The target is a Cro/Cl family transcriptional regulator: MAPNSLGEIIKKIRVPVVAEACGCSPRAIYKWIANGSLPRTDYTDETNYAEKIALASGGQFTAAQIREVSKPKAA

The starting antibody Fv, with heavy (HC) and light (LC) chains each numbered sequentially, is: VH: QVQLVQSGAEVKKPGASVKVSCKASGYTSTDSRDHWVRQAPGQGLEWMGRIISFDGRTKYAPRLQDRVTMTRDTSTSTVYMELSSLRSEDTAVYYCARFDYSTKEDYWGQGTTVTVSS VL: DVVMTQSPLSLPVTLGQPASISCKSSQSLLLDDDHIGLHWFQQRPGQSPRRLIYKASNRASGVPDRFSGSGSGTDFTLKISRVEAEDVGVYYCMQSGTYPRTFGQGTRLEIK

Modelled complex:
């Protein structure tokens, strides 16, 4: 079953695991969950968080799936 | 230590195509964003597009999207940029550039001169 | 496309003196989470470009501390506190806040 949100994906992997995989604080991860999106840098391809989350999931989710449910907000 | 080595200079006639390669060596990253930037003689830099090595997704400059194709060969750590329907204004030095997310450094190829003349 | 406007386009400088280059964008480069999509590149004569400054104010690895960047929103500045002979070249700003990526016209720095 495909996930409906970034928060569902992150909760399944667990915040501390995602934070360590991305090299980010747990606070940054909670912010992504609250926003429903990765940082805009991941959409502009200046960061690769979606790929790191996909690897941390043991392949349960692809980077494409993670980006599909995650949309950056416009400034 | 990462090095990007590009293919050699090309001379082409209008209407032809050119394919420039960019091979990474000394490679330590497992993921990359490979950009192509060109510079006409005496002019500034123009971004052409980028390819993501992980899955091959591309994004192209709108001015070029009908004529440019970027591909990669993960087995040889090589990316390619092909520009079709060449015009004299495509005469430029073509650079590949790669960002390494582990070190937050970018690496640039040495440039490939493409000359389009009748 | 986001237009990046540099000034001056030509910058003759006496060795040891400061230099300042302006870059203005046609729209804000402030991204999510205070991320600034503005970068500075140097191209020495006959060489490939290299990044000097990323995200408006962060020096890239190996860049001397005489280079500094500042600004936010649409107005950005690159400063060289004391110009050295090796600083001769063309300096470009580039935005990464949206696609396509776009560069300024370049500022040619020369020793007078």
């Amino acid at each position: 079953m495909a996930p409906n949100s970034l928060g569902e994906i992150i909760k399944k992997i667990r915040v501390p695991v995602v934070a360590e995989a991305c090299g980010c604080s747990p606070r940054a991860i909670y912010k992504w969950i609250a926003n429903g999106s990765l940082p805009r840098t991941d959409y502009t391809d200046e960061t690769n968080y979606a790929e790191k989350i996909a690897l941390a999931s043991g392949g349960q989710f692809t980077a494409a799936q993670i980006r599909e449910v995650s949309k950056p907000k416009a400034a | 230590q990462v090095q990007l080595v590009q293919s050699g200079a090309e001379v082409k006639k209008p209407g032809a195509s050119v394919k420039v390669s960019c091979k990474a060596s000394g490679y330590t990253s497992t993921d990359s964003r490979d950009h192509w930037v060109r510079q006409a003689p005496g002019q500034g830099l123009e971004w052409m597009g980028r390819i993501i090595s992980f899955d091959g997704r591309t994004k192209y400059a709108p001015r070029l999207q009908d004529r440019v194709t970027m591909t990669r060969d993960t087995s040889t750590s090589t990316v390619y940029m092909e520009l079709s329907s060449l015009r004299s204004e495509d005469t430029a030095v073509y650079y590949c550039a790669r960002f390494d997310y582990s070190t937050k450094e970018d690496y640039w190829g040495q440039g490939t001169t493409v000359t389009v003349s009748s | 496309d986001v237009v990046m406007t540099q000034s001056p386009l030509s910058l003759p400088v006496t060795l040891g003196q400061p230099a300042s280059i302006s870059c203005k964008s046609s729209q804000s480069l402030l991204l999510d989470d205070d991320h600034i999509g503005l970068h500075w590149f140097q191209q020495r004569p006959g060489q490939s470009p290299r990044r000097l400054i990323y995200k408006a104010s962060n020096r890239a690895s190996g860049v001397p501390d005489r280079f500094s960047g500042s600004g936010s929103g649409t107005d950005f500045t690159l400063k060289i506190s004391r110009v050295e002979a090796e600083d001769v070249g063309v300096y470009y700003c580039m935005q990464s806040g949206t696609y396509p990526r776009t560069f300024g016209q370049g500022t040619r720095l020369e020793i007078k």

Every structure and outcome here comes from computation, and none from measurement.

## Mutant 1: HC Tyr101Lys and LC His35Arg

We place positive side chains at HC Tyr101 in CDR-H3 and LC His35 in CDR-L1. The starting design has no reliable pose, so neither original residue has known contacts. With both mutations, the binder is predicted to bind less avidly. The pose remains uncertain, and neither change can be blamed alone. The start remains our working design.

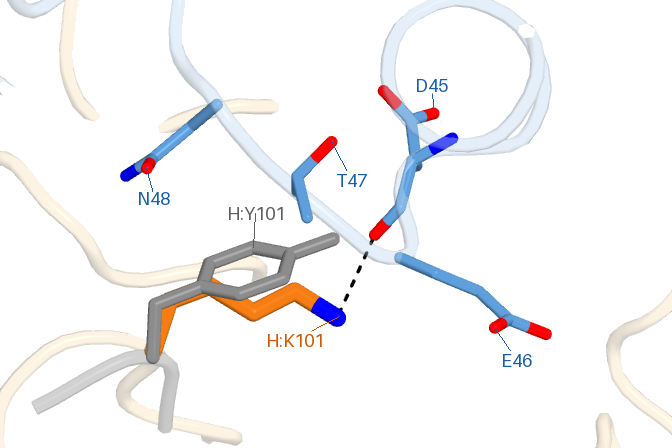
HC Tyr101Lys is shown with the old side chain in gray, the new one in orange, and target Asp45, Glu46, Thr47 and Asn48 in blue. Each close-up shows one of several predicted models, with close polar atoms joined by dashes; the text follows the consensus of the predictions, so the two can differ.

## Mutant 2: LC Arg101Asn

LC Arg101, in CDR-L3, likewise has no assignable partners. When you put the shorter, neutral asparagine here, predicted affinity falls. No dependable pose emerges to explain why, and we keep the arginine.

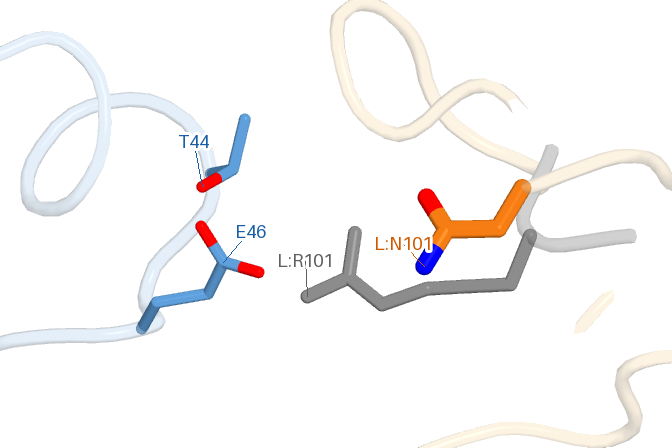
LC Arg101Asn is shown with target Thr44 and Glu46.

## Mutant 3: HC Tyr101Glu

HC Tyr101, its contacts still unknown, becomes a negatively charged glutamate. The computed effect is unfavorable for binding. The pose is again too uncertain to supply a reason, and the tyrosine stays.

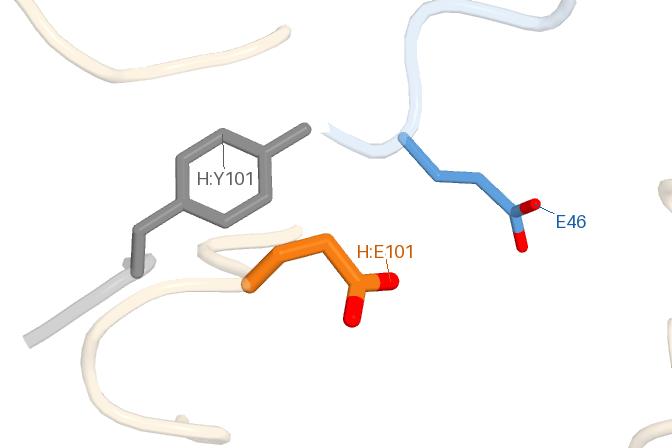
HC Tyr101Glu is shown with target Glu46, the old binder overlaid on the new pose.

## Mutant 4: LC His35Tyr

We exchange LC His35, which has no established contacts, for the larger ring of tyrosine. With this mutation, the binder is expected to bind far more avidly.

A credible pose now appears, in which LC Tyr35 rests against target Thr41 and Glu46 and hydrogen-bonds to the latter. An uncharged hydrogen-bond donor plausibly suits this acidic target loop. This mutant becomes the working design.

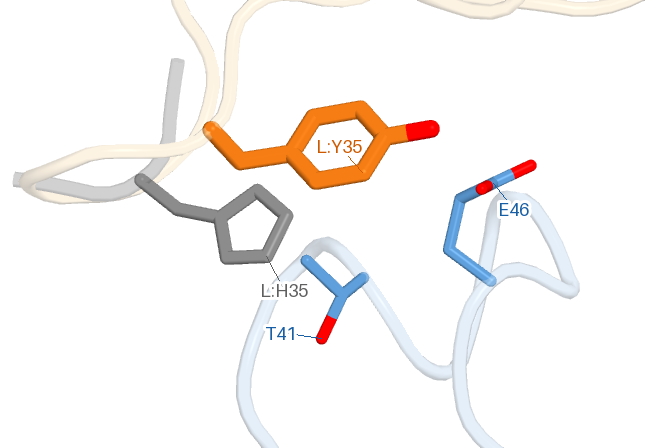
LC His35Tyr is shown with target Thr41 and Glu46.

## Mutant 5: HC Arg57Tyr

HC Arg57, in CDR-H2, forms a salt bridge with target Glu51 and touches target Ala64, but also lies near the positive target Arg67. When you put tyrosine here, predicted affinity rises.

The ring lies against target Arg67, which also gains a salt bridge with HC Asp55, and LC Thr98 gains a hydrogen bond to target Arg40. Like-charge pairings disappear between HC Asp31 and target Glu51, and between HC Arg33 and target Arg67. Relief of repulsion probably outweighs the lost salt bridge. We carry HC Tyr57 forward.

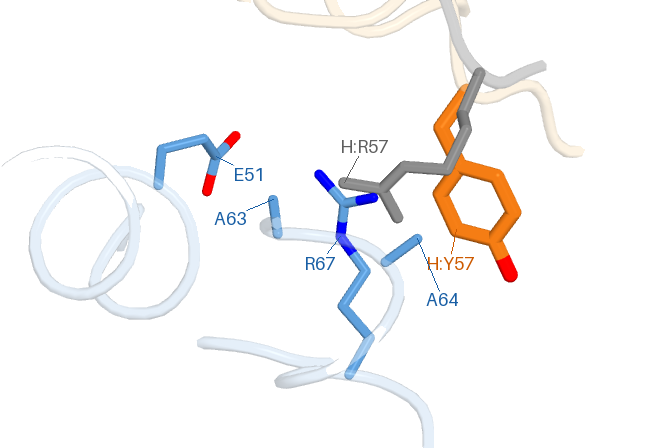
HC Arg57Tyr is shown with target Glu51, Ala63, Ala64 and Arg67.

## Mutant 6: HC Tyr101Arg

In the working design, HC Tyr101 hydrogen-bonds to the backbone of target Asp45 and leans on target Thr47 and Asn48. Changing it to arginine is computed to be about neutral for binding.

The arginine only grazes target Asp45, Glu46 and Asn48, which suggests that the tyrosine's contacts are dispensable in this design. Notice that a positive charge near an acidic loop does not guarantee a salt bridge. The working design is unchanged.

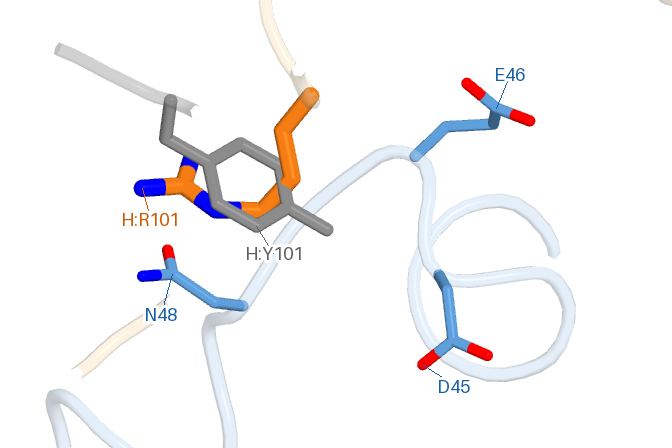
HC Tyr101Arg is shown with target Asp45, Glu46 and Asn48, the old binder overlaid on the new pose.

## Mutant 7: HC Tyr101Arg and LC Tyr35Asn

We replace both HC Tyr101, which touches target Asp45, Thr47 and Asn48, and LC Tyr35, which touches target Thr41 and Glu46. With these mutations, the binder is predicted to bind much as before.

HC Arg101 now lies against target Glu46 and hydrogen-bonds to its backbone, while LC Asn35 retains contact with target Thr41. HC Asp31 also meets the like-charged target Glu51. A small polar residue may suffice at LC 35, or the arginine may compensate for a loss there. We adopt neither mutation.

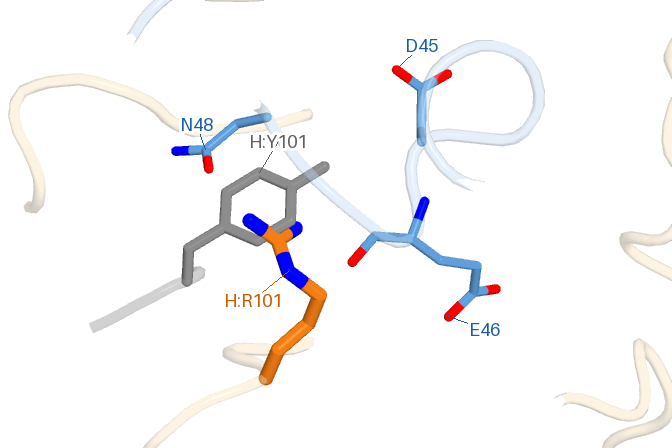
HC Tyr101Arg is shown with target Asp45, Glu46 and Asn48, the old binder overlaid on this mutant's pose.

## Mutant 8: LC Arg101Glu

LC Arg101 hydrogen-bonds to the backbone of target Thr44 and forms a salt bridge with target Glu46. When you reverse its charge with glutamate, modelled affinity falls.

The glutamate sits near the negative target Asp45. LC Gly97 and Thr98 lose their hydrogen bonds to target Arg40, and new contacts, including a salt bridge from LC Asp32 to that arginine, apparently fail to compensate. Since asparagine also fared worse here, losing LC Arg101 probably matters alongside the repulsion. We keep it.

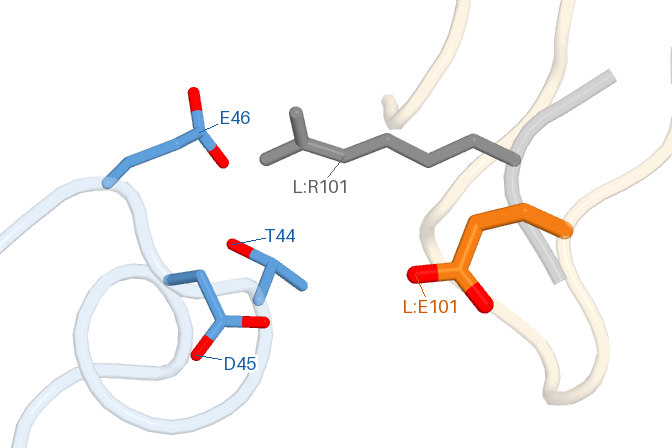
LC Arg101Glu is shown with target Thr44, Asp45 and Glu46.

## Mutant 9: HC Tyr57Glu

HC Tyr57, which rests on target Arg67, becomes glutamate. The predicted effect on binding is roughly neutral.

The glutamate keeps that contact and adds a salt bridge, although HC Arg33 again comes near target Arg67. With tyrosine and glutamate performing alike, the earlier gain seems to owe more to removing arginine than to adding a ring. The tyrosine stays.

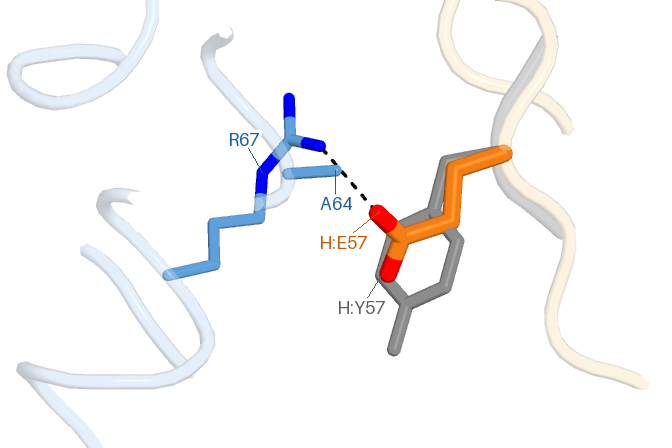
HC Tyr57Glu is shown with target Ala64 and Arg67.

## Mutant 10: HC Asp55Leu

HC Asp55, in CDR-H2, forms a salt bridge with target Arg67. With hydrophobic leucine in its place, the binder is expected to bind far less avidly.

The leucine touches target Glu51, the bridge is gone, and HC Arg33 approaches the like-charged target Arg67. Next door, HC Phe54 loses its packing against target Glu51, Leu55 and Ala63. The aspartate likely both balances charge and holds the loop in position, and we retain it.

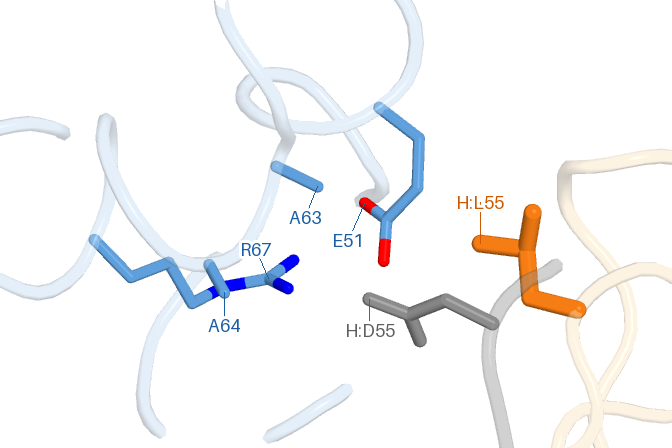
HC Asp55Leu is shown with target Glu51, Ala63, Ala64 and Arg67.

## Mutant 11: HC Ile52Thr and HC Asp106Met

HC Ile52, in CDR-H2, only brushes target Asp45, Glu51 and Arg67, while HC Asp106, in CDR-H3, makes no lasting target contact. When you put in threonine and methionine respectively, predicted affinity rises.

The threonine just reaches target Glu51, the methionine has no consistent target partner, and HC Asp55 now lies near the like-charged target Glu51. These contacts do not explain the gain, and neither mutation can be credited alone. Both enter the working design.

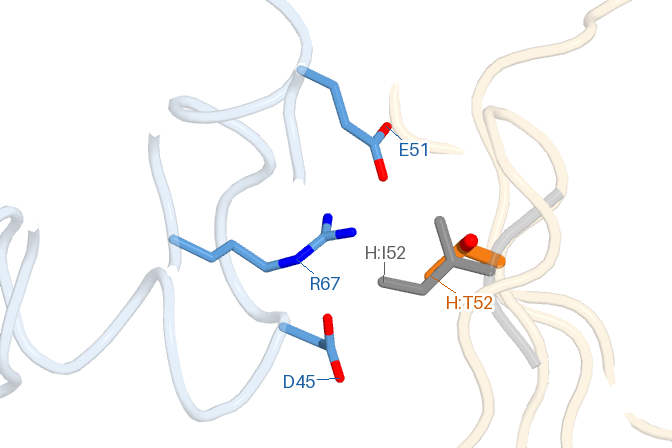
HC Ile52Thr is shown with target Asp45, Glu51 and Arg67.

## Mutant 12: HC Lys59Tyr

HC Lys59, in CDR-H2, hydrogen-bonds to the backbone of target Tyr43. The modelled effect of tyrosine here is unfavorable for binding.

The new ring finds no stable target contact, although HC Asp31 gains packing against target Asn48 and Glu51. Flexible lysine probably reaches a backbone carbonyl that the stiffer tyrosine cannot. We keep the lysine.

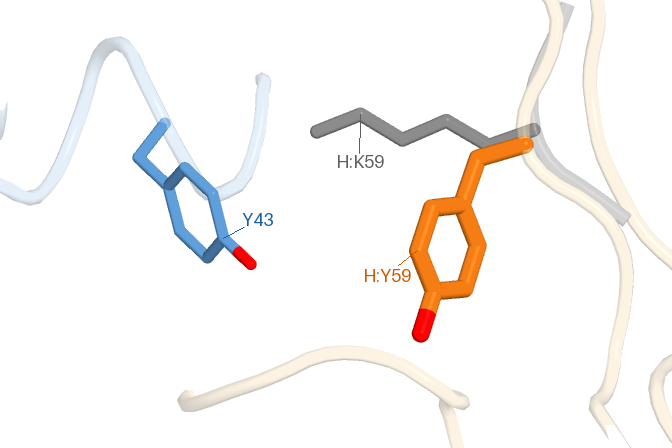
HC Lys59Tyr is shown with target Tyr43.

## Mutant 13: LC Asp33Gln

LC Asp33, in CDR-L1, makes only glancing contact with target Lys31. With neutral glutamine here, the binder is predicted to bind about as before. The glutamine settles against target Pro39, so the negative charge appears replaceable. The working design stands.

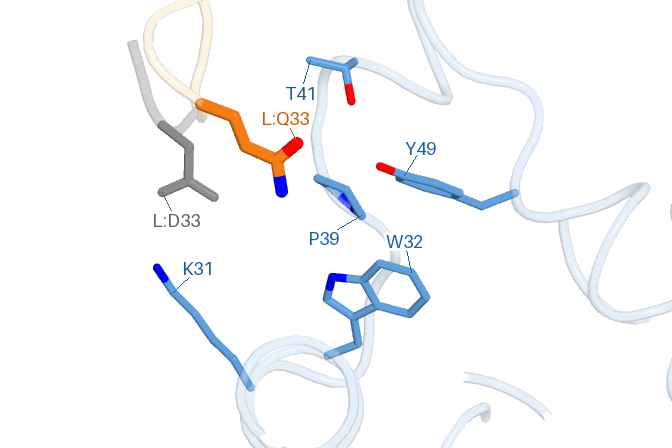
LC Asp33Gln is shown with target residues including Lys31 and Pro39.

## Mutant 14: HC Phe54Trp

HC Phe54, in CDR-H2, nestles among the target's helical residues Glu51, Ala54, Leu55 and Ala63. When you put in the bulkier tryptophan, computed affinity falls sharply.

The new ring packs only against target Glu51. HC Arg33 loses its salt bridges to target Asp45 and Glu51, although it and LC Tyr99 gain hydrogen bonds to the target backbone. Tryptophan is probably too large for this mostly hydrophobic patch and disturbs the neighboring charge pairs. The phenylalanine stays.

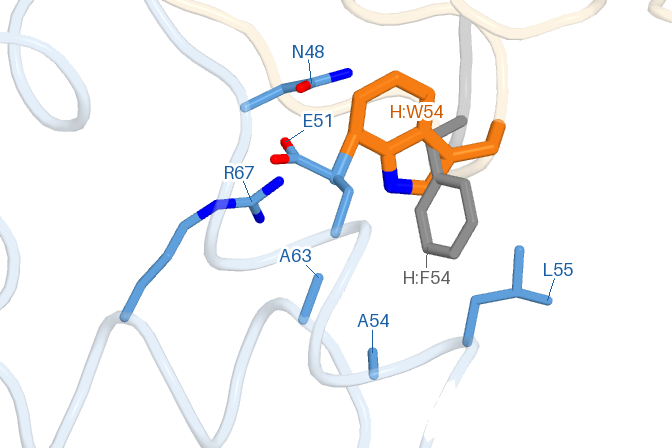
HC Phe54Trp is shown with target residues including Glu51, Ala54, Leu55 and Ala63.

## Mutant 15: LC Asp32Glu

LC Asp32, in CDR-L1, lies against target Pro39 and Arg40 and hydrogen-bonds to the backbone of target Arg40 and Thr41. Lengthening it to glutamate is predicted to be about neutral for binding.

Of those contacts, only the one with target Pro39 survives. A new hydrogen bond from LC Tyr99 to the backbone of target Thr44 may offset the loss. We retain the aspartate.

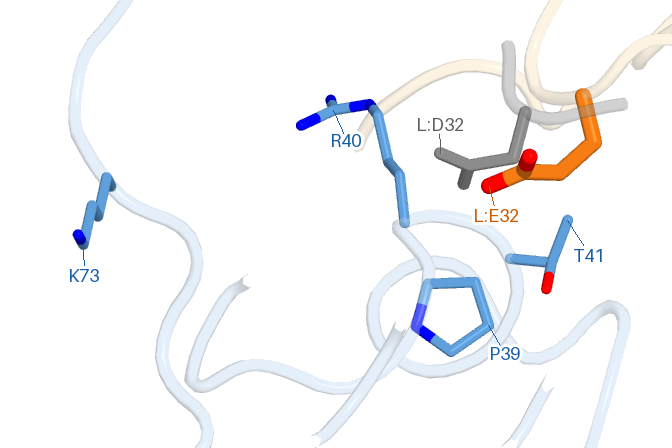
LC Asp32Glu is shown with target Pro39, Arg40, Thr41 and Lys73.

## Mutant 16: HC Tyr101Leu

HC Tyr101 still hydrogen-bonds to the backbone of target Asp45 and touches target Thr47 and Asn48. With leucine here, the binder is expected to bind about as avidly as before.

Leucine gives up the hydrogen bond but packs against target Glu46, Thr47 and Asn48, while LC Tyr35 regains a hydrogen bond to target Glu46 that had lapsed. As with arginine, the tyrosine hydroxyl seems unnecessary in this setting. The mutation is not carried forward.

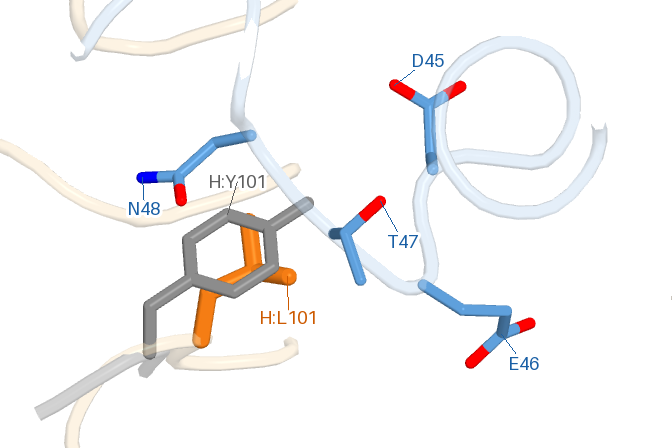
HC Tyr101Leu is shown with target Asp45, Glu46, Thr47 and Asn48.

## What this target wants from a binder

The best design is mutant 11, which carries LC His35Tyr with HC Ile52Thr, Arg57Tyr and Asp106Met. It has a confidently modelled interface and is predicted to bind far better than the start.

Its sequence is: VH: QVQLVQSGAEVKKPGASVKVSCKASGYTSTDSRDHWVRQAPGQGLEWMGRITSFDGYTKYAPRLQDRVTMTRDTSTSTVYMELSSLRSEDTAVYYCARFDYSTKEMYWGQGTTVTVSS VL: DVVMTQSPLSLPVTLGQPASISCKSSQSLLLDDDYIGLHWFQQRPGQSPRRLIYKASNRASGVPDRFSGSGSGTDFTLKISRVEAEDVGVYYCMQSGTYPRTFGQGTRLEIK

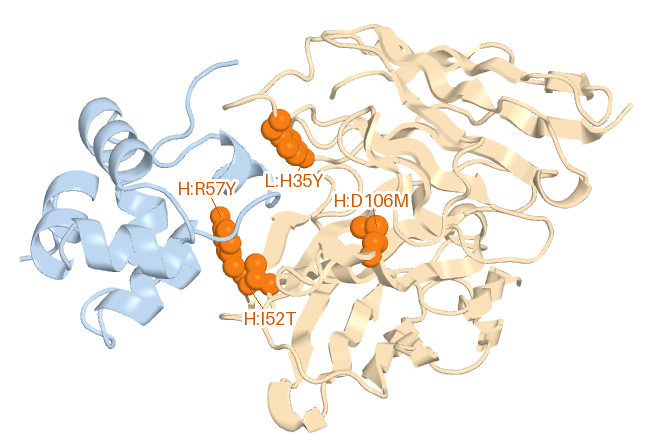
The final complex is shown with the target in pale blue, the binder in pale orange, and side chains that differ from the start as orange spheres.

Against the target's helices, the predictions favor a phenylalanine-sized hydrophobe at HC 54 and an acidic residue at HC 55 to pair with target Arg67. The largest losses come at these positions. At HC 57, tyrosine and glutamate serve about equally.

Along the target's acidic stretch, they favor positive charges and hydrogen-bond donors. HC Lys59 and LC Arg101 reach the backbone of target Tyr43 and Thr44 respectively. HC Arg33 and Arg50 form salt bridges with target Asp45, and LC Tyr99 hydrogen-bonds to it, though these three are untested by mutation. Tyrosine at LC 35, against target Thr41 and Glu46, gives the largest gain, but asparagine is tolerated there alongside HC Tyr101Arg. Nearby, LC Asp32, Gly97 and Thr98 hydrogen-bond to target Arg40.

Once the pose is established, there is latitude for glutamate at LC 32, glutamine at LC 33, and arginine or leucine at HC 101, although glutamate at HC 101 fares worse in the starting design. The predictions argue against enlarging HC Phe54, making HC Asp55 hydrophobic, placing arginine at HC 57, or giving up the long basic side chains at HC 59 and LC 101.